# Fitting a minibinder to the HrpP C-terminal domain

The binder covers a largely nonpolar surface formed by helices and β-strands, with a strand edge available for pairing and charged side chains around the rim. This surface belongs to a type III secretion system HrpP C-terminal domain-containing protein from *Pseudomonas*.

Target sequence: MFSQMFADDEQFPGHAAGSGEASRVTVELAMIGALTDQLMPRFSGVSQWPLQVALYVPRLGRIRARVQREHDAWGIELQAEQDTTARWLTGVRQCCQSRMVEILGHPVNLQVIDGTSTC

The starting binder has 73 residues and meets the target with two helices, a short strand and the adjoining loops.

Starting binder: QAEEERRRAEAARLAERAFEALKRLRRRRRERGELSESPASIARDAGFLLDFDIMRDFGILDVNAIRIVVEPN

The predicted pose of the binder on its target:
């Protein structure tokens, strides 16, 4: 299952030619490969700015993400259709933003849009 | 209850390793001049980070359970 998501390194000498342990590709790299396979075909024809993505998560419903380039940062706006999901996002916003800044190596402005169309 | 907490703990360990792996992967790509700042590339990497947080907090061990769809503007 995960070994096929390791396409980035699966065919390289470091994983197959050197030892039988090359197939012990880490699970986290397999996860990244799986997400890349999901995303890359869908993004390859898109050059529009801002980029809009919907995530469908079990039990959390739909989370819409809008990614745009701001002057000083990457702007990411999240909008959840379910109230409980929106509350969770609001509660983790600062931690998520900090992790994105750390890992992306660039300022990120993460906002949770309270997606209440409660009118 | 106890099964859910064990699943969350496993998911948390997996997510932390995935955060570190992505950081290392991005650093390698930056050093090789392969890191893109296109909308797709940024959305992909930000999506990874959000997905890992979701998996950690909700005990999801199968990343393919999260479906991602690009929407038109």

Every effect described here reflects a prediction model's assessment of the interface, so structures and outcomes alike are computed, not measured. Each variant is compared with the parent sequence, the best design up to that point, and its mutations are carried forward only if it is predicted to bind better. All mutations are in the binder. Because they come in groups, the contribution of any one is an inference.

## Variant 1

With p.Arg44Trp in helix 2 and p.Glu71Gln in the C-terminal loop, the modelled interaction is essentially unchanged. Trp44 keeps arginine's contact with target Leu39 and adds Thr36, Met40 and Phe43. Gln71 retains the backbone hydrogen bond to target Gln52 but loses the salt bridge to target Arg64. Added packing may offset the lost charge pair, or both may matter little.

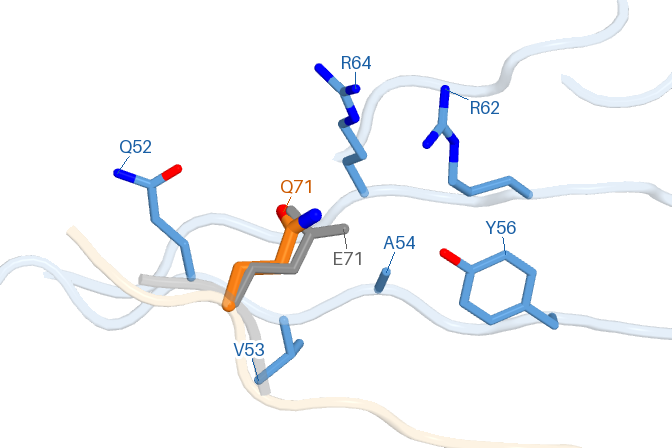
The p.Glu71Gln site, with the old side chain gray, the new one orange, and target residues including Gln52 and Arg64 blue. Each close-up shows one of several predicted models, with close polar atoms joined by dashes; a bond that most other predictions lack is treated as absent in the text.

## Variant 2

Combining p.Ala43Asp in helix 2 with the loop mutations p.Ala65Leu and p.Glu71Lys is computed to be highly unfavorable. No reliable binding geometry emerges. In the parent sequence, Ala43 lies against target Phe43, Leu51 and Val67, probably a costly place to bury a carboxylate. Lys71 would also replace attraction to target Arg64 with repulsion.

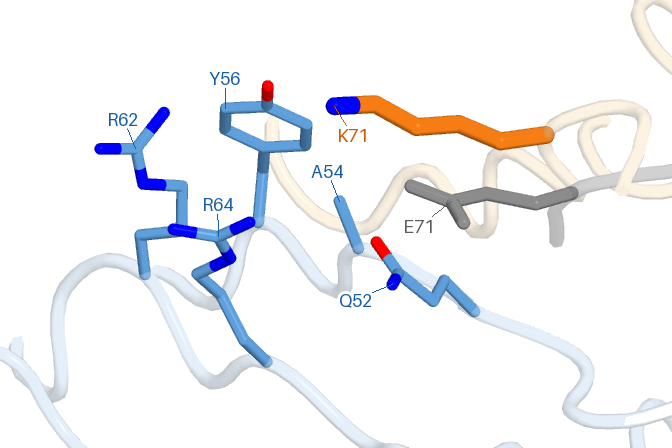
The p.Glu71Lys site with target Gln52, Ala54 and Arg64.

## Variant 3

The modelled interaction gets weaker with p.Phe52Tyr in helix 2 and p.Val70Tyr in the strand. Binder residue 52 leaves target Met31 and Leu35 for Arg99, while binder residue 70 exchanges target Arg42 and Phe43 for Leu51. The larger, hydroxyl-bearing side chains may fit the original sites poorly.

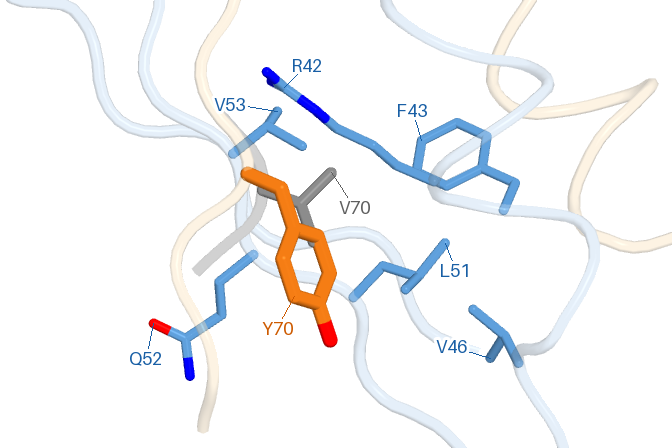
The p.Val70Tyr site with target Arg42, Phe43 and Leu51.

## Variant 4

A binder carrying p.Ala21Met in helix 1 and p.Pro39Ala and p.Arg56His in helix 2 is predicted to bind worse. Met21 reaches target Leu29 and Ile32 instead of Glu28, and Ala39 trades target Leu51 for Trp74. Binder Phe48 and Phe52 lose target Ile32 and Met31, respectively. This disturbed packing may outweigh removing the repulsion between binder Arg56 and target Arg99.

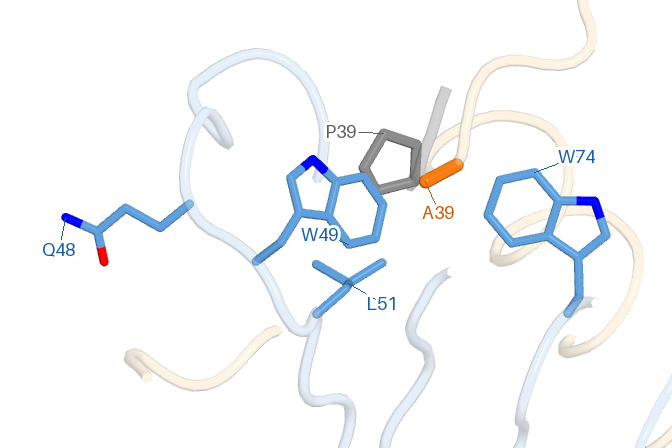
The p.Pro39Ala site with target Trp49, Leu51 and Trp74.

## Variant 5

The helix 2 mutations p.Ala40Ile and p.Leu50Val make the modelled interaction much weaker. The binder cannot be placed with confidence. Its Ala40 normally touches target Phe43, where isoleucine may be too bulky, and its Leu50 reaches target Leu78, where valine may fall short. Both replacements are also β-branched, which tends to disfavor a helix.

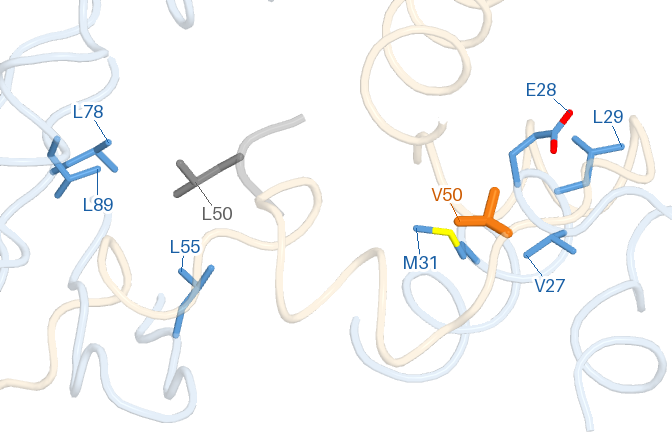
The p.Leu50Val mutation superimposed on the parent sequence's pose, with target Leu55, Leu78 and Leu89.

## Variant 6

Together, p.Phe52Leu and p.Asp57Lys in helix 2 and p.Asn73Thr at the C terminus are computed to be unfavorable. Leu52 keeps target Met31 but loses Leu35. Lys57 still rests against target Trp88 but cannot accept a hydrogen bond as aspartate does. Thr73 touches target Gln52, and the hydrogen bond to target Gln48 disappears. Any of these losses could contribute.

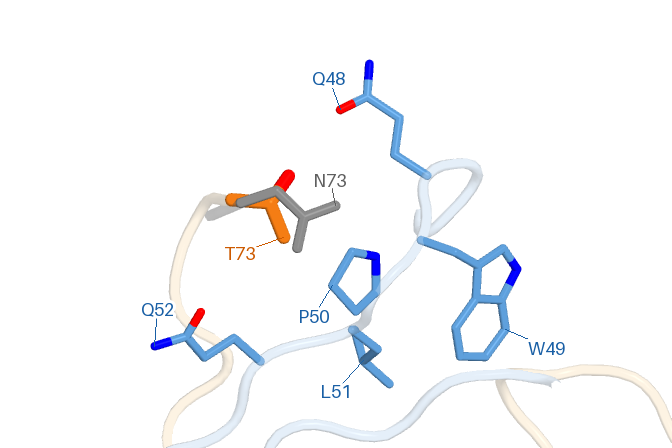
The p.Asn73Thr site with target Gln48 and Gln52.

## Variant 7

With p.Ala18Tyr and p.Arg26Asn in helix 1 and p.Ile54Val in helix 2, the design is predicted to bind far worse. Its placement is uncertain, leaving only the old contacts as clues. Asn26 is probably too short to copy arginine's hydrogen bonds to the backbone of target Ile103 and Leu104. Val54 offers less surface to target Val57 and Trp88, and Tyr18 may crowd target Glu28, Met31 and Ile32.

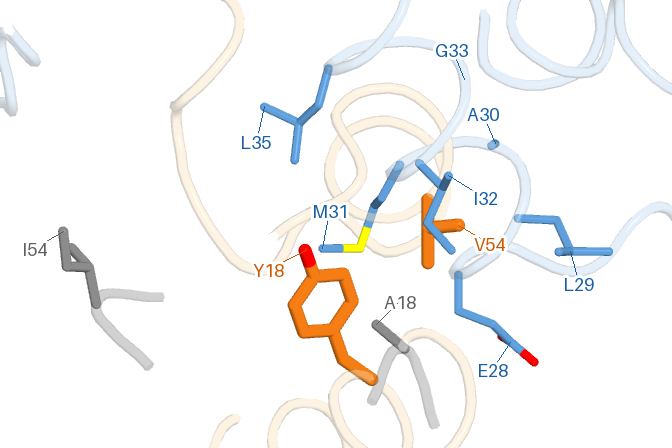
The p.Ile54Val and p.Ala18Tyr mutations overlaid on the parent sequence's pose, with target Glu28, Met31 and Ile32.

## Variant 8

The modelled interaction gets much weaker when helix 2 carries p.Pro39Val and p.Asp57Met. No dependable complex is predicted. In the parent sequence, Pro39 sits against target Trp49 and Leu51, and its rigid ring may help define the start of the helix. Met57 would lack the carboxylate that bonds to target Trp88.

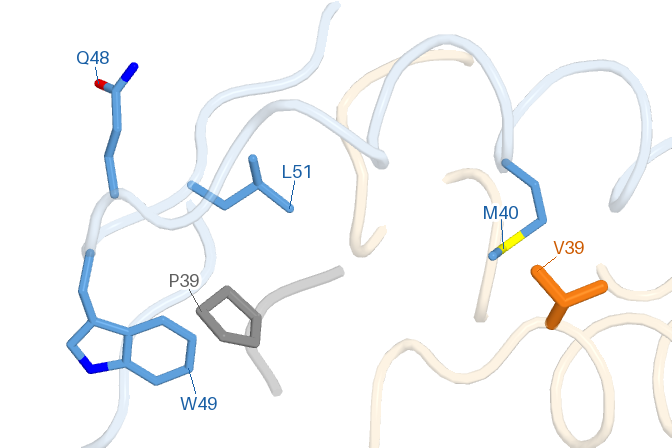
The p.Pro39Val mutation superimposed on the parent sequence's pose, with target Trp49 and Leu51.

## Variant 9

With p.Asp51Glu and p.Asp53Arg in helix 2 and p.Ile68Leu in the strand, the design is predicted to bind better and becomes the parent sequence. The binder shifts. Arg53 gives up aspartate's salt bridge to target Arg99 but lies along target Trp88, Val92 and Cys96. Leu68 meets target Val53 and Leu55 in place of Gln38 and Leu39, while Glu51 leaves target Leu35 and only grazes Leu55. The new packing, perhaps helped by a salt bridge from binder Arg29 to target Asp37, appears to outweigh the losses.

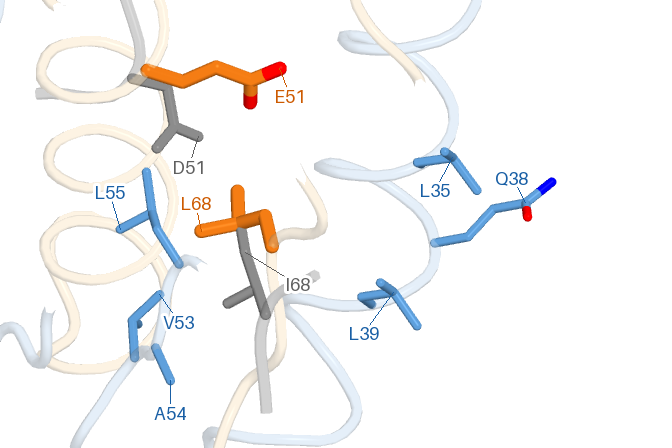
The p.Ile68Leu and p.Asp51Glu sites with target Leu35, Val53 and Leu55.

## Variant 10

Introducing p.Leu22Ile in helix 1 with p.Asp57Ser and p.Phe58His in helix 2 is computed to be strongly unfavorable. Ile22 still touches target Ile103, and His58 still touches target Leu60 and Trp88, though with a more polar ring. The binder moves, Ser57 makes no hydrogen bond to target Trp88, and binder Arg53 loses that tryptophan too. A poorer fit around Trp88 is a plausible cause.

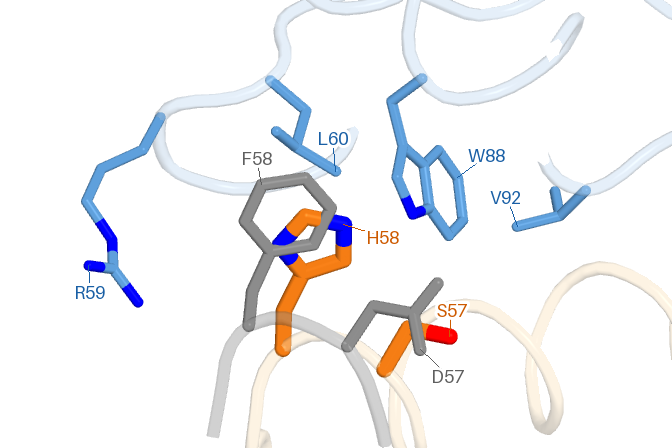
The p.Phe58His and p.Asp57Ser sites with target Leu60 and Trp88.

## Variant 11

The combination of p.Arg28Met in helix 1, p.Ala40Thr in helix 2 and p.Val69Tyr in the strand is computed to be roughly neutral and is not retained. In a shifted complex, Met28 has no consistent partner, Thr40 adds a hydrogen bond to the backbone of target Val46, and Tyr69 adds target Met40 while preserving strand pairing. Extra contacts do not guarantee better predicted binding.

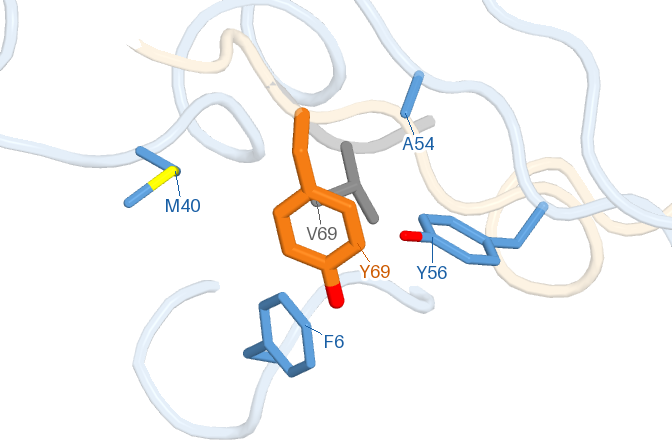
The p.Val69Tyr site with target Met40, Ala54 and Tyr56.

## Variant 12

The mutations p.Arg17Tyr in helix 1 and p.Arg44Glu in helix 2 weaken the modelled interaction. Tyr17 loses arginine's contact with target Val25, and Glu44 meets target Phe43 instead of Thr36 and Met40. As the binder repositions, its Arg26 loses the hydrogen bonds to target Ile103 and Leu104, so part of the cost may arise away from the mutated sites.

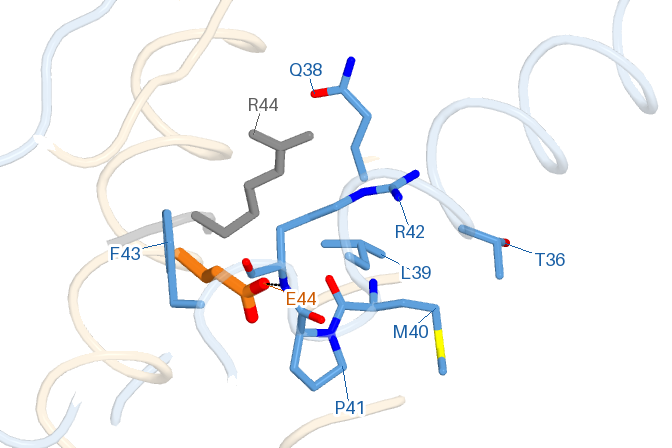
The p.Arg44Glu site with target Thr36, Met40 and Phe43.

## Variant 13

A design with p.Glu16Asp and p.Lys23Phe in helix 1 and p.Ala43Ile in helix 2 is predicted to bind worse. The helix 1 mutations remove salt bridges to target Arg99 and Glu102, respectively. Ile43 adds target Gln52 and Val53, but binder Glu71 loses its hydrogen bond to target Tyr56. The lost polar contacts, crowding by Ile43, or both could be responsible.

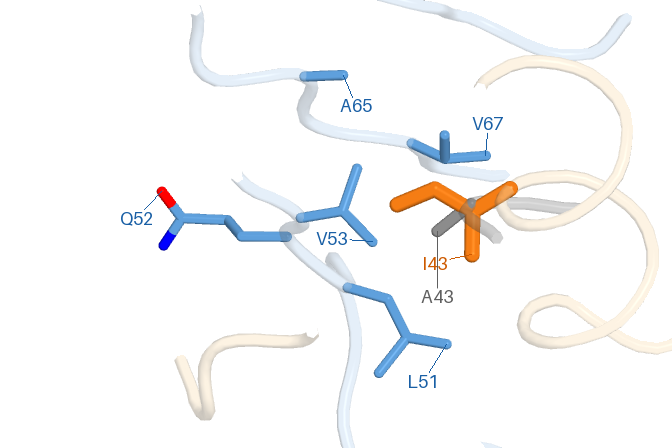
The p.Ala43Ile site with target Leu51, Val53 and Val67.

## Variant 14

The modelled interaction gets weaker with p.Arg24Ala in helix 1, p.Asp57Glu in helix 2 and p.Glu71Gln in the terminal loop. Binder position 24 has no stable partner before or after. Glu57 keeps its charge but loses the hydrogen bond to target Trp88, and Gln71 forfeits the salt bridge to target Arg64. Since variant 1 tolerates Gln71, suspicion falls on the longer side chain at 57, although the backgrounds differ.

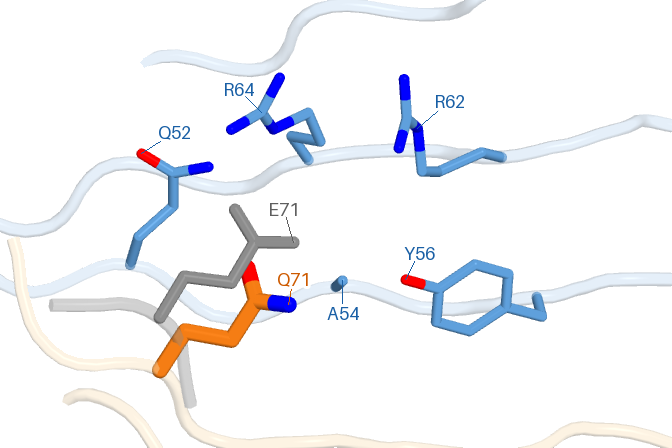
The p.Glu71Gln site with target Gln52, Tyr56 and Arg64.

## Variant 15

Pairing p.Arg26Asp in helix 1 with p.Phe58His in helix 2 is computed to be very unfavorable. The model finds no convincing arrangement for the complex. The Asp26 side chain cannot donate arginine's hydrogen bonds to the backbone of target Ile103 and Leu104, and His58 would offer a less hydrophobic ring to target Leu60 and Trp88.

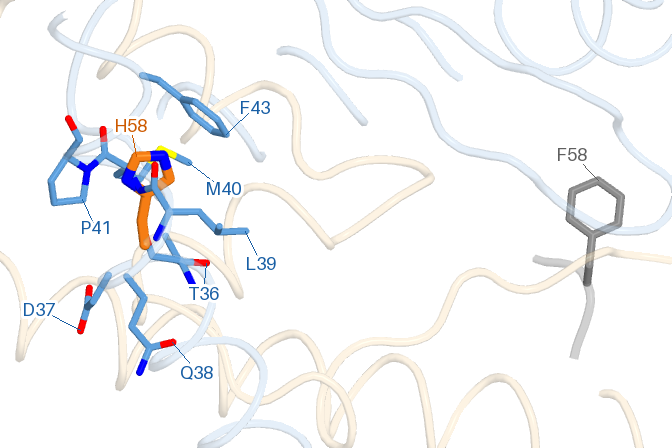
The p.Phe58His mutation overlaid on the parent sequence's pose, with target Thr36, Leu39 and Phe43.

## Variant 16

The modelled interaction gets stronger with p.Gly47Ile in helix 2 and p.Val63Pro in the following loop, and both enter the parent sequence. The binder shifts. Where Val63 only brushes target Ile32, Pro63 sits against target Met31, Ala34 and Leu35. Ile47 makes just marginal contact with target Leu39 and Ala65. Besides the new packing, proline may stiffen the loop, and replacing glycine may steady the helix.

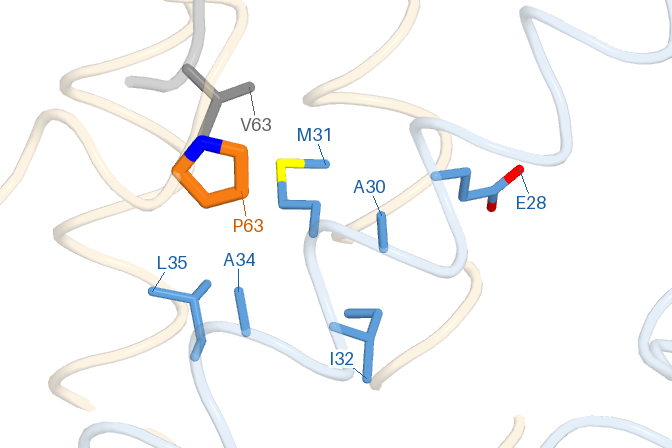
The p.Val63Pro site with target Met31, Ala34 and Leu35.

## Variant 17

Combining p.Phe19Ala in helix 1 with p.Ala46Met and p.Phe48Ile in helix 2 is computed to be favorable, giving a new parent sequence. Whereas Ala46 scarcely reaches the target, Met46 extends to target Trp74, Ile76 and Val108, plausibly filling a nonpolar recess. Ile48 keeps target Leu35 and Leu39 but loses Thr36. Ala19 largely withdraws from target Arg99 and Ile103, perhaps making room for the new salt bridge between binder Glu20 and target Arg99.

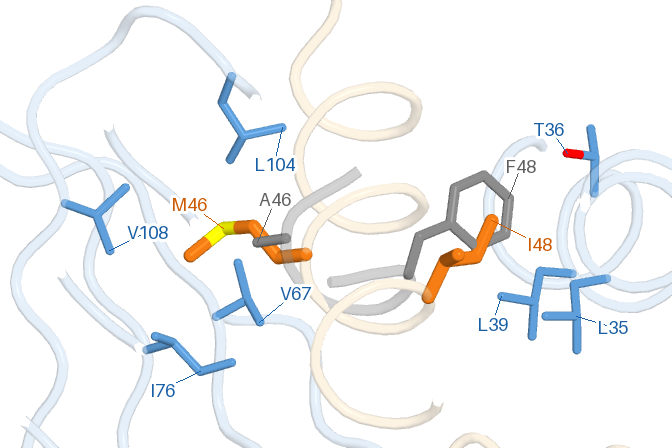
The p.Ala46Met and p.Phe48Ile sites with target Leu35, Leu39, Ile76 and Val108.

## Variant 18

With p.Glu37Gln in the loop between the helices and p.Ile42Leu and p.Leu49Ile in helix 2, the design is predicted to bind about as well, so the parent sequence stands. Gln37 loses the hydrogen bond to target His106, while Leu42 adds target Leu104 and His106, possibly in compensation. Ile49 preserves leucine's contacts with target Met100, Ile103 and Leu104.

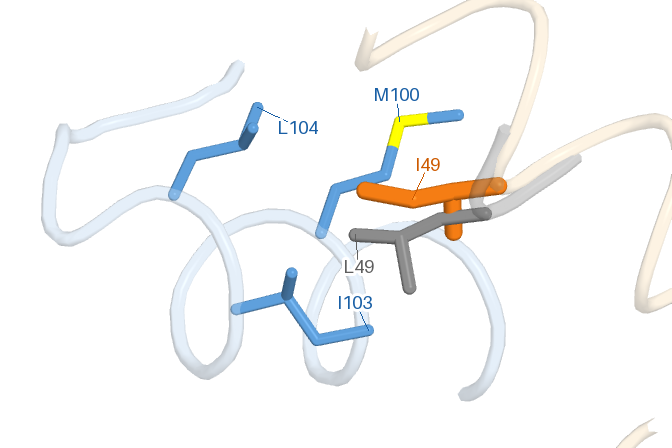
The p.Leu49Ile site with target Met100, Ile103 and Leu104.

## Variant 19

The mutations p.Leu49Lys in helix 2 and p.Leu68Tyr in the strand make the modelled interaction weaker. Lys49 loses target Leu104 and brings a positive charge to a nonpolar patch beside target Arg99, probably causing repulsion. Tyr68 keeps target Leu39 and Leu55 but exchanges Val53 for Gln38, which may loosen packing against the target strand.

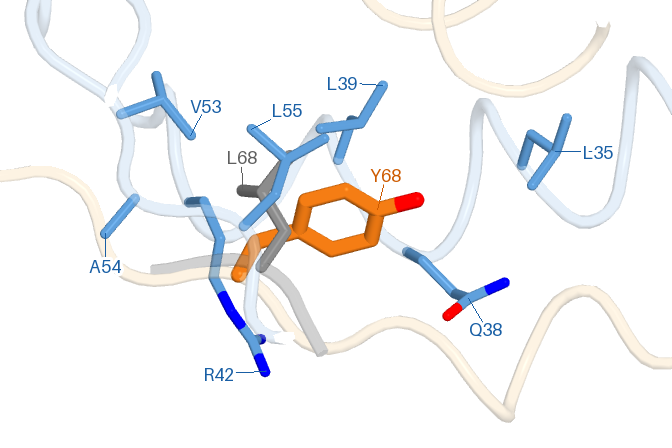
The p.Leu68Tyr site with target Gln38, Leu39, Val53 and Leu55.

## The resulting design

Variant 17 is the best overall and is predicted to bind far better than the starting binder. It carries p.Phe19Ala, p.Ala46Met, p.Gly47Ile, p.Phe48Ile, p.Asp51Glu, p.Asp53Arg, p.Val63Pro and p.Ile68Leu.

Final sequence: QAEEERRRAEAARLAERAAEALKRLRRRRRERGELSESPASIARDMIILLEFRIMRDFGILDPNAIRLVVEPN

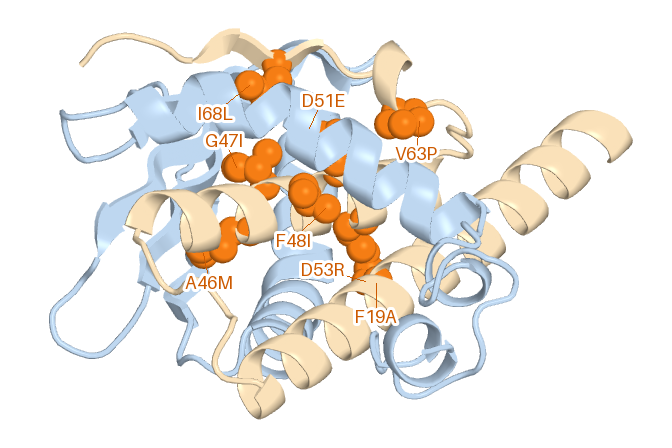
The final complex, with the target pale blue, the binder pale orange, and side chains that differ from the start as orange spheres.

## What this target wants from a binder

The predictions favor a hydrophobic face on binder helix 2, with side chains sized to their sites. Met46 reaches target Trp74 and Ile76, Ile47 and Ile48 cover target Leu39, Leu50 meets target Leu78, and Phe52 lies against target Met31 and Leu35. Leucine or isoleucine suits binder position 49, while proline at 39 and a small alanine at 43 appear preferable. Around target Trp88, the favored binder residues are a long Arg53, nonpolar Ile54 and Phe58, and a hydrogen-bonding Asp57. Every variant replacing that aspartate is predicted to bind worse, though none changes it alone.

Flanking this core, the predictions favor binder Arg26 donating hydrogen bonds to the backbone of target Ile103 and Leu104, and binder Glu20 and Lys23 complementing target Arg99 and Glu102. They also favor proline at loop position 63 and backbone pairing of binder residues 67, 69 and 71 with target Tyr56, Ala54 and Gln52, supported by the binder's aliphatic Leu68 and Val70.

The predictions argue against charge at binder positions 43 and 49, tyrosine at 52, 68 and 70, histidine at 58, and short side chains at 26. These cautions all rest on combined mutations, but together they suggest adding nonpolar bulk where there is room while preserving the polar contacts around it.